The surface that the binder covered on the penicillinase repressor from Pseudomonadota was a largely helical patch, rich in charged residues and serines, together with nearby loops and the amino terminus. The binder was an antibody Fv, made of a heavy and a light variable domain. Binding was never measured, and all structures and outcomes described here came from computational prediction.

Target sequence: MKPLASELFILKHLWKSGSQSIGEIHNAIKIDLGWSRSSSRKTVERMVDKGLLNVRDEHGLNIYRAQAKKIPTLAGLIQSFAADVLGLDGPLPVSNLVKSQLLSGDELAELEAVLNAADDQQKKNG

Starting antibody: VH: QVQLVQSGAEVKKPGASVKVSCKASGYTFTSDFMHWVRQAPGQGLEWMGYILPGTGNAKYNEKFKGKATMTSDTSASTAYMELSSLRSDDTAVYYCARQEDDYDSLDYWGQGTTVTVSS VL: DIVMTQSPSTLSASVGDRVTITCKASQSDLDDLAWYQQKPGKAPKLLISDTTTLQSGVPSRFSGSGSGTEFTLTISSLQPDDFATYFCQQTIDGRWTFGQGTKLEIK

This is the structural model for those sequences.
Amino acid sequence: MKPLASELFILKHLWKSGSQSIGEIHNAIKIDLGWSRSSSRKTVERMVDKGLLNVRDEHGLNIYRAQAKKIPTLAGLIQSFAADVLGLDGPLPVSNLVKSQLLSGDELAELEAVLNAADDQQKKNG
Amino acid sequence: QVQLVQSGAEVKKPGASVKVSCKASGYTFTSDFMHWVRQAPGQGLEWMGYILPGTGNAKYNEKFKGKATMTSDTSASTAYMELSSLRSDDTAVYYCARQEDDYDSLDYWGQGTTVTVSS
Amino acid sequence: DIVMTQSPSTLSASVGDRVTITCKASQSDLDDLAWYQQKPGKAPKLLISDTTTLQSGVPSRFSGSGSGTEFTLTISSLQPDDFATYFCQQTIDGRWTFGQGTKLEIK
Repeated sequence: MKPLASELFILKHLWKSGSQSIGEIHNAIKIDLGWSRSSSRKTVERMVDKGLLNVRDEHGLNIYRAQAKKIPTLAGLIQSFAADVLGLDGPLPVSNLVKSQLLSGDELAELEAVLNAADDQQKKNG
Repeated sequence: QVQLVQSGAEVKKPGASVKVSCKASGYTFTSDFMHWVRQAPGQGLEWMGYILPGTGNAKYNEKFKGKATMTSDTSASTAYMELSSLRSDDTAVYYCARQEDDYDSLDYWGQGTTVTVSS
Repeated sequence: DIVMTQSPSTLSASVGDRVTITCKASQSDLDDLAWYQQKPGKAPKLLISDTTTLQSGVPSRFSGSGSGTEFTLTISSLQPDDFATYFCQQTIDGRWTFGQGTKLEIK
């Protein structure tokens, strides 16, 4: 499931912070998204329904964590952008991502491997 | 055009079950939520729950947990709602309605299915 | 549970009148409110989403306003096609709640 832009913002927060309550998530995103607590809760609960987040109960408090994995999610978004927006049938170069504060060097290598594997599969089918 | 077409009217006895269908067309069935709303004769609208066909995840109004079961068949673009252990106060019109992802409203509704429960 | 209370329950009015229907929520933690119109024997029709946003094909004489716990639907000049029952609706904590309805009748 491809996340909406606001959902990606929440995923990026949770990939960094780990598991959080709705209050913690809301406090982390409310300024950037301009959302009320009710909007944040609705979005987070919808993300659970969409398979983007998991929820567990800790002593009567719902705790949420990202279920969507970081590298596969970013790879899917890069592939969609390359194909749907740029009209490319091959992978984007990822070398410019070395300046990212989102990706470590190990994660960049993993992302490149996933993108190259998807490109190789497309060429075999083509 | 988005269209929701529901199965026909049902007459049931108390203790029976009923399964109402809602066939969707004109949009990506797996991307949007499908809600069920009931309306007893002369009464207002009562939310029963929703399902997301893409994941199969459902959320129920607590009043209907154990009473209603919401499922979908993505290959047929059809949502289902089954009521068990019917009582006379389950007599109502049952609507399916679409919630587009990222919205908190129901923009398209089925025509309604009348379920009558009588001895 | 959240209670949505509409007033009045029944409203008698004439063609050309300005009418206002009020929806009050028991909690103030709501961002969005929707309004629906229902004619006898028909499914509800969405008129307004997000408190103020008119749906495509809905006449401009319909408008929505409000915030917090109090919201209004206004029909600026009532037409014969507007005699119907009106419902408000909000969502809190994933729970969808409708008002009890306001029946708008011809005087």

Residues were numbered sequentially along each chain, without an antibody numbering scheme. Each design was compared with the parent sequence, meaning the best sequence up to that point.

## Design 1: light D31Y

Light D31Y, which replaced an aspartate in CDR-L1 with a larger aromatic residue, came out behind in the prediction. Neither this design nor the starting antibody could be placed reliably on the target, so no contacts could account for the difference. The starting antibody remained the parent sequence.

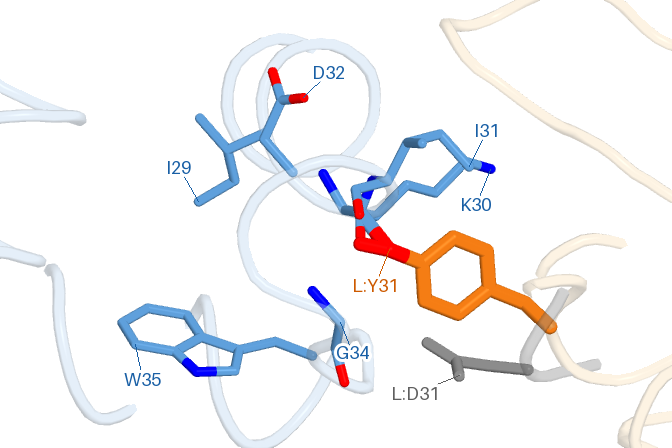
Light D31Y, with the earlier binder superposed on the new pose, showing the old side chain in gray, the new one in orange and target Ile29 to Asp32, Gly34 and Trp35 in blue. Dashes in these pictures mark polar contacts in a single prediction; only those that persist from model to model count as bonds in the text.

## Design 2: heavy L52F

Heavy L52F, in CDR-H2, was computed to be strongly favorable and gave the new parent sequence. With leucine, the antibody's placement had been uncertain. With phenylalanine, it adopted a defined pose in which the ring lay against target Met1 and Lys50. A broad aromatic face probably suited the methionine side chain and the hydrocarbon part of the lysine better than branched leucine did.

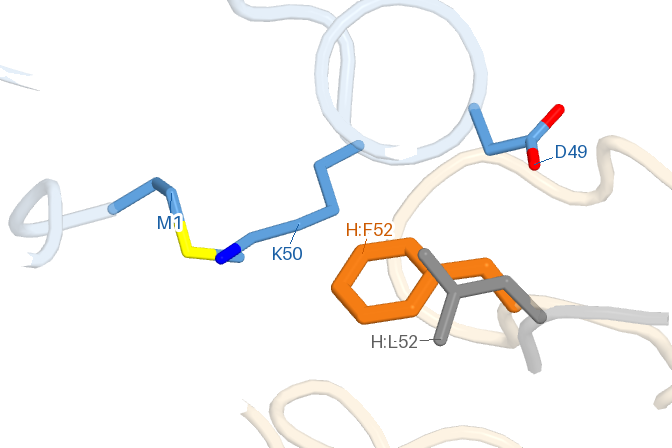
Heavy L52F beside target Met1, Asp49 and Lys50.

## Design 3: heavy Y103M

In CDR-H3, heavy Y103M came out level with the parent sequence and was not kept. The tyrosine had only grazed target Arg46, and methionine did the same, suggesting that the ring and its hydroxyl added little to the interface.

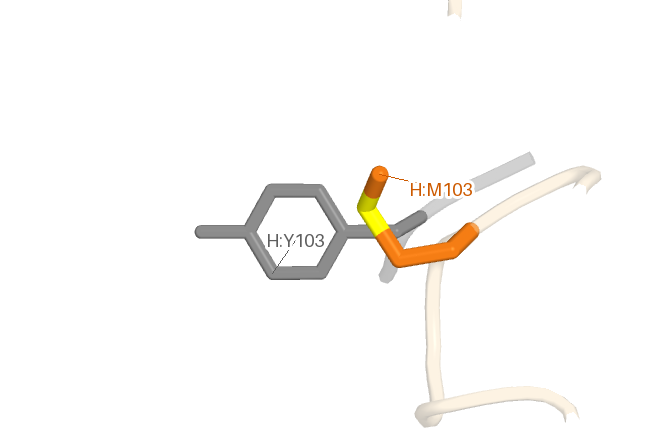
Heavy Y103M, with no target residue near enough to be drawn.

## Design 4: heavy T30I + light D31E

Heavy T30I + light D31E left the prediction essentially unchanged. Heavy position 30, in CDR-H1, made only glancing contact with target Met1 as either threonine or isoleucine. Light Asp31 had no consistent partner, while glutamate, longer by one methylene, just reached target Ser38, Ser39 and Lys42 without forming a salt bridge. Neither mutation was carried forward.

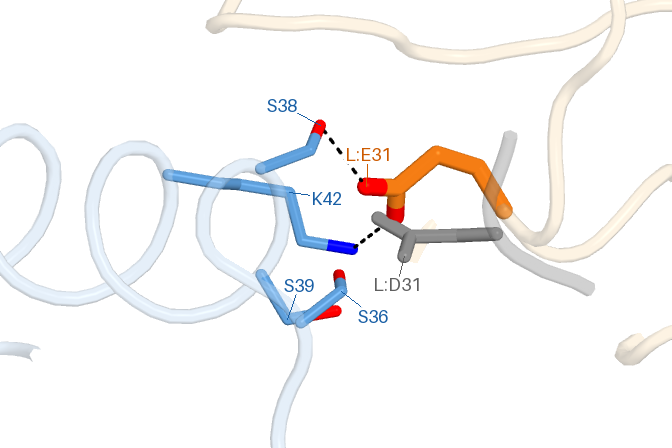
Light D31E near target Ser36, Ser38, Ser39 and Lys42.

## Design 5: heavy F52D + heavy Q99D

The pair heavy F52D + heavy Q99D came out far behind in the prediction and was discarded. In the parent sequence, heavy Phe52 rested on target Met1 and Lys50, and heavy Gln99 in CDR-H3 brushed target Arg46. With the two aspartates, the antibody no longer had a dependable pose. Loss of the aromatic ring was a plausible cause, given design 2, but its effect was not separated from that of heavy Q99D.

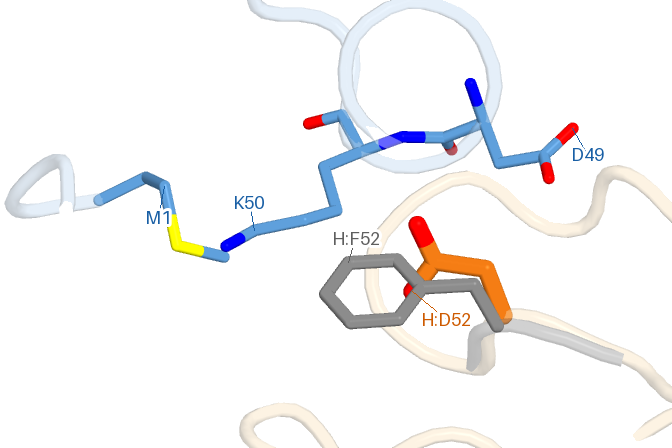
Heavy F52D, superposed on the parent sequence's pose, with target Met1, Asp49 and Lys50.

## Design 6: heavy Y103E + light D31E

Heavy Y103E + light D31E was computed to be about neutral, and the parent sequence stood. Heavy Glu103 stayed at the fringe of target Arg46, as the tyrosine had, despite their complementary charges. Light position 31 had no persistent contact with either acid, so the faint glutamate contacts of design 4 did not recur.

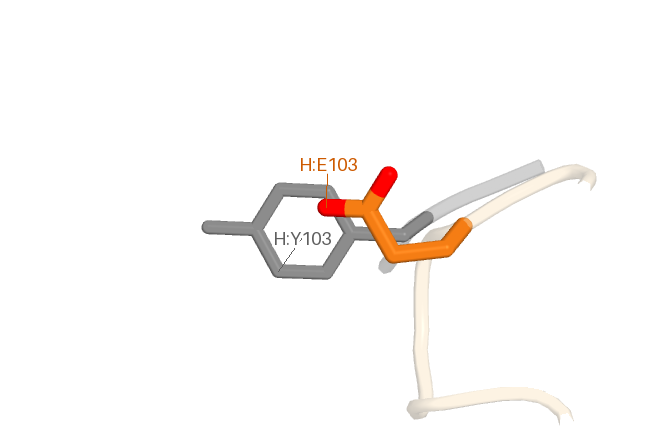
Heavy Y103E, shown without target residues because none lay close enough.

## Design 7: heavy D102G

Removing a CDR-H3 side chain through heavy D102G put the design ahead in the prediction, and the mutation was retained. The aspartate had packed against target Leu4, which glycine hardly reached. Elsewhere, however, heavy Phe52 gained contact with target Asp49, and light Asp93 formed hydrogen bonds to target Ser38 through both backbone and side chain. A carboxylate is a poor partner for leucine, and its removal, or the added flexibility of glycine, may have let the neighboring loops settle more closely.

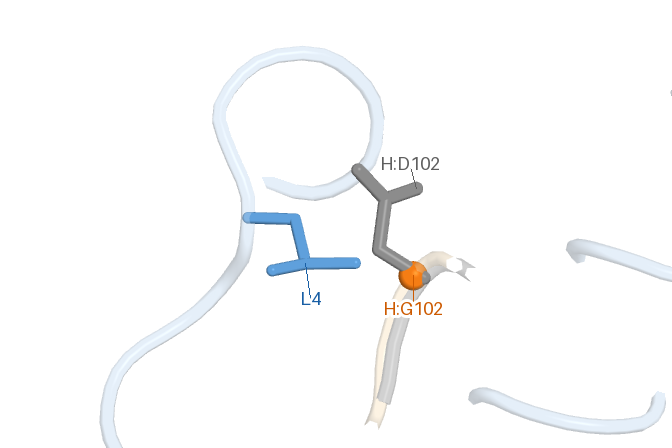
Heavy D102G next to target Leu4.

## Design 8: heavy F29L + light I92F

No appreciable change was computed for heavy F29L + light I92F, and neither mutation was kept. Heavy position 29, in CDR-H1, had no regular contact with the target before or after. In CDR-L3, light Phe92 pressed against target Ser38, which isoleucine had only skimmed. Extra nonpolar contact with a small polar residue apparently offered little.

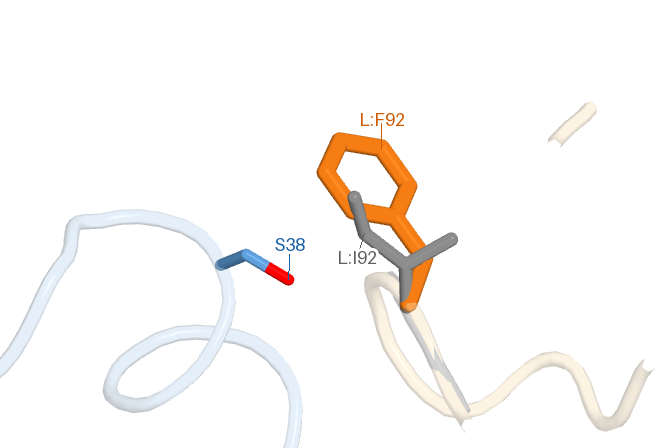
Light I92F beside target Ser38.

## Design 9: light D31T

Light D31T came out even with the parent sequence and was not adopted. In that parent, light Asp31 was hydrogen-bonded to target Ser39. Threonine made no lasting contact, and heavy Phe52 also lost its packing against target Asp49, so both interactions appeared dispensable.

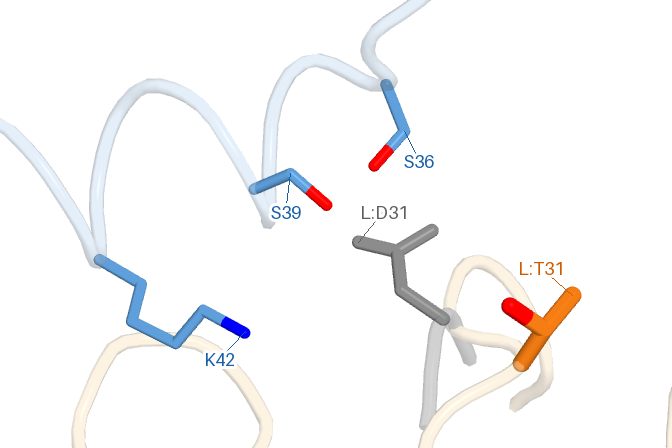
Light D31T with target Ser36, Ser39 and Lys42.

## Design 10: light D31Y

Light D31Y, now in a parent sequence carrying heavy L52F + heavy D102G, was computed to be roughly neutral and was set aside. Tyrosine gave up the aspartate's hydrogen bond to target Ser39 and found no steady replacement. The same mutation had been unfavorable in design 1, indicating that its effect depended on the rest of the antibody.

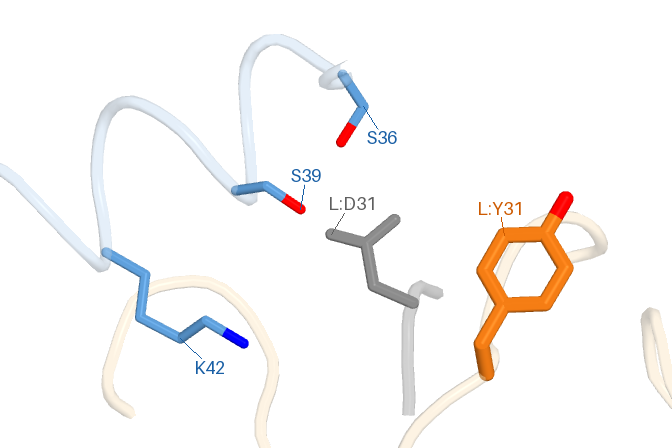
Light D31Y near target Ser36, Ser39 and Lys42.

## Design 11: heavy F33Y + heavy G102T

Heavy F33Y + heavy G102T was computed to be unfavorable, leaving the parent sequence in place. Heavy Phe33, in CDR-H1, had lain against target Arg46 and Lys50. Tyrosine kept the first contact but traded the second for packing and a hydrogen bond with target Asp49. Heavy Thr102 lightly touched target Leu4, as glycine had, and also target Arg46.

Farther away, heavy Lys59 lost a salt bridge to target Glu45, and light Asp93 lost both hydrogen bonds to target Ser38. The added bulk may have shifted the antibody at a cost exceeding the value of one new bond, although neither mutation was tested alone.

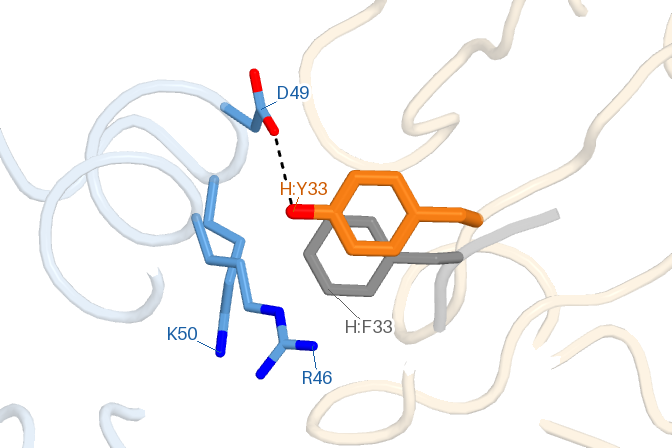
Heavy F33Y among target Arg46, Asp49 and Lys50.

## Design 12: heavy D101Y

With heavy D101Y in CDR-H3, the design came out far behind in the prediction and was dropped. The aspartate had packed against target Leu4 and Lys50 and formed a salt bridge with that lysine, while also lying near the like charge of target Glu7. Tyrosine left the antibody without a reliable placement. The salt bridge probably outweighed any repulsion, and the large ring may also have been hard to accommodate.

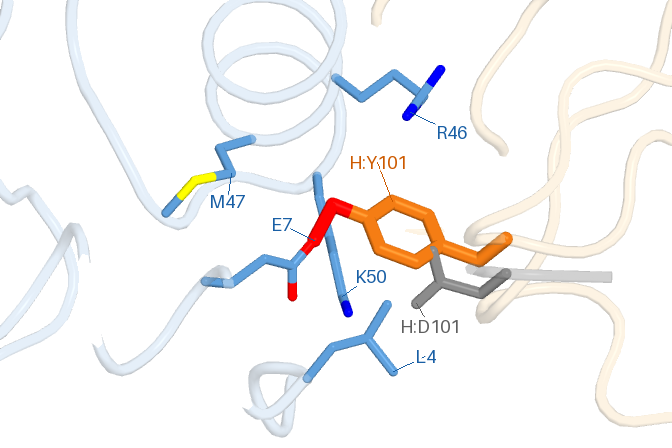
Heavy D101Y with target Leu4, Glu7, Arg46, Met47 and Lys50.

## Design 13: heavy Y103G + light I92D

Heavy Y103G + light I92D came out ahead in the prediction, and both mutations entered the parent sequence. Two marginal contacts became hydrogen bonds, one from the backbone of heavy Gly103 to target Arg46 and one from light Asp92 to target Ser38. In exchange, light Asp93 lost its bonds to that serine, and heavy Phe52 no longer rested on target Asp49.

Glycine may have let the backbone approach the arginine in a way that tyrosine, methionine and glutamate had not, while aspartate offered the serine an acceptor that isoleucine and phenylalanine lacked. The gain could not be assigned to either mutation individually.

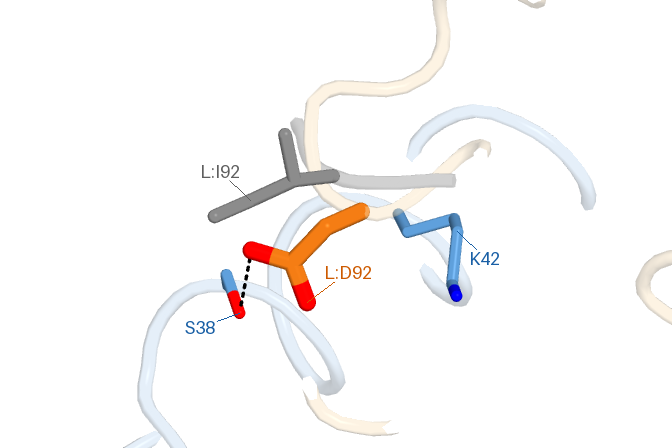
Light I92D beside target Ser38 and Lys42.

## Design 14: heavy T55L + heavy D104A

The combination heavy T55L + heavy D104A was computed to be strongly unfavorable and was not carried forward. Heavy Thr55, in CDR-H2, had hydrogen-bonded to the backbone of target Asp49 and packed against target Lys50, whereas leucine merely grazed these residues and target Gly51. Heavy Asp104, in CDR-H3, had formed salt bridges with target Lys42 and Arg46, and alanine made no stable contact.

Heavy Asn57 also lost its packing against target Asp49, and heavy Gly103 its bond to target Arg46. New salt bridges from light Asp31 and Asp32 to target Lys42 evidently did not compensate. Both mutations removed polar interactions, so either or both could have been responsible.

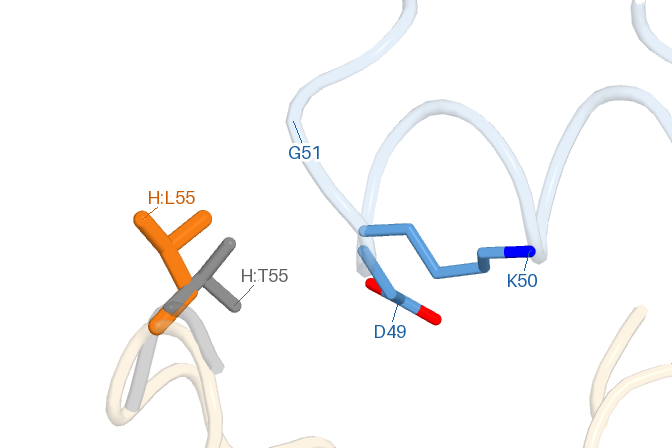
Heavy T55L next to target Asp49, Lys50 and Gly51.

## Design 15: heavy F33Y + light D93T

Heavy F33Y + light D93T came out behind the parent sequence in the prediction and was not kept. Where heavy Phe33 had packed against target Arg46 and Lys50, tyrosine hydrogen-bonded to the arginine's backbone and lay against target Asp49 and Lys50. In CDR-L3, light Thr93 met target Arg41 and Glu45, whereas the aspartate had lacked a steady partner. These added contacts did not explain the decline. Its overlap with design 11 cast suspicion on heavy F33Y without isolating that mutation.

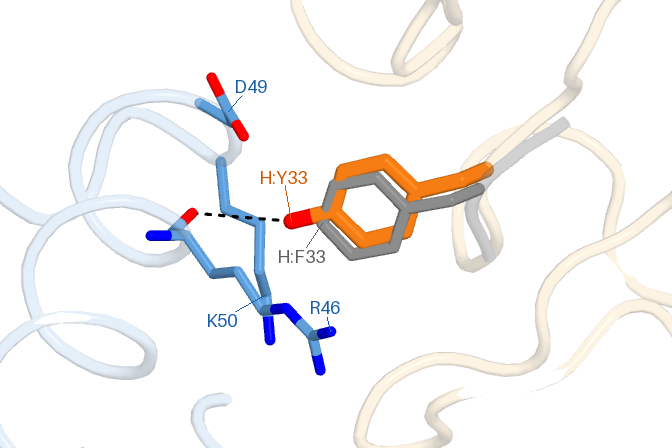
Heavy F33Y alongside target Arg46, Asp49 and Lys50.

## Final sequence and interface preferences

Design 13 was the best overall, carrying heavy L52F + heavy D102G + heavy Y103G + light I92D. It came out far ahead of the starting antibody, and its interface was predicted with confidence.

Final antibody: VH: QVQLVQSGAEVKKPGASVKVSCKASGYTFTSDFMHWVRQAPGQGLEWMGYIFPGTGNAKYNEKFKGKATMTSDTSASTAYMELSSLRSDDTAVYYCARQEDGGDSLDYWGQGTTVTVSS VL: DIVMTQSPSTLSASVGDRVTITCKASQSDLDDLAWYQQKPGKAPKLLISDTTTLQSGVPSRFSGSGSGTEFTLTISSLQPDDFATYFCQQTDDGRWTFGQGTKLEIK

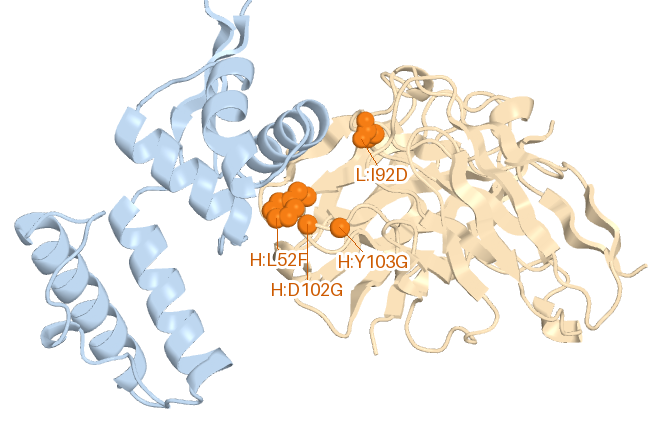
The whole final complex, with the target in pale blue, the binder in pale orange and the side chains that differed from the start as orange spheres.

The predictions favored a binder that surrounded the target's long basic side chains with aromatic rings and acids. Heavy Phe33 and Phe52 covered target Arg46, Lys50 and Met1, while heavy Asp101 paired with target Lys50, and heavy Asp104 with target Lys42 and Arg46. Hydrogen-bonding side chains at heavy Tyr50, Thr55 and Asn57 held target Asp49. Glycine was preferred at heavy 102, as was glycine at heavy 103 in combination with light Asp92 facing target Ser38. Light Asp31 bonded to target Ser36 and Ser39, although that position had tolerated substitution once the pose was defined.

The predictions argued against tyrosine in place of heavy Asp101 and, on the evidence of paired mutations only, against an acid at heavy 52, nonpolar replacements at heavy 55 and 104, and tyrosine at heavy 33. Overall, they favored preserving the central rings and salt bridges, with small residues between the CDR-H3 aspartates, over adding contacts at the edge of the site.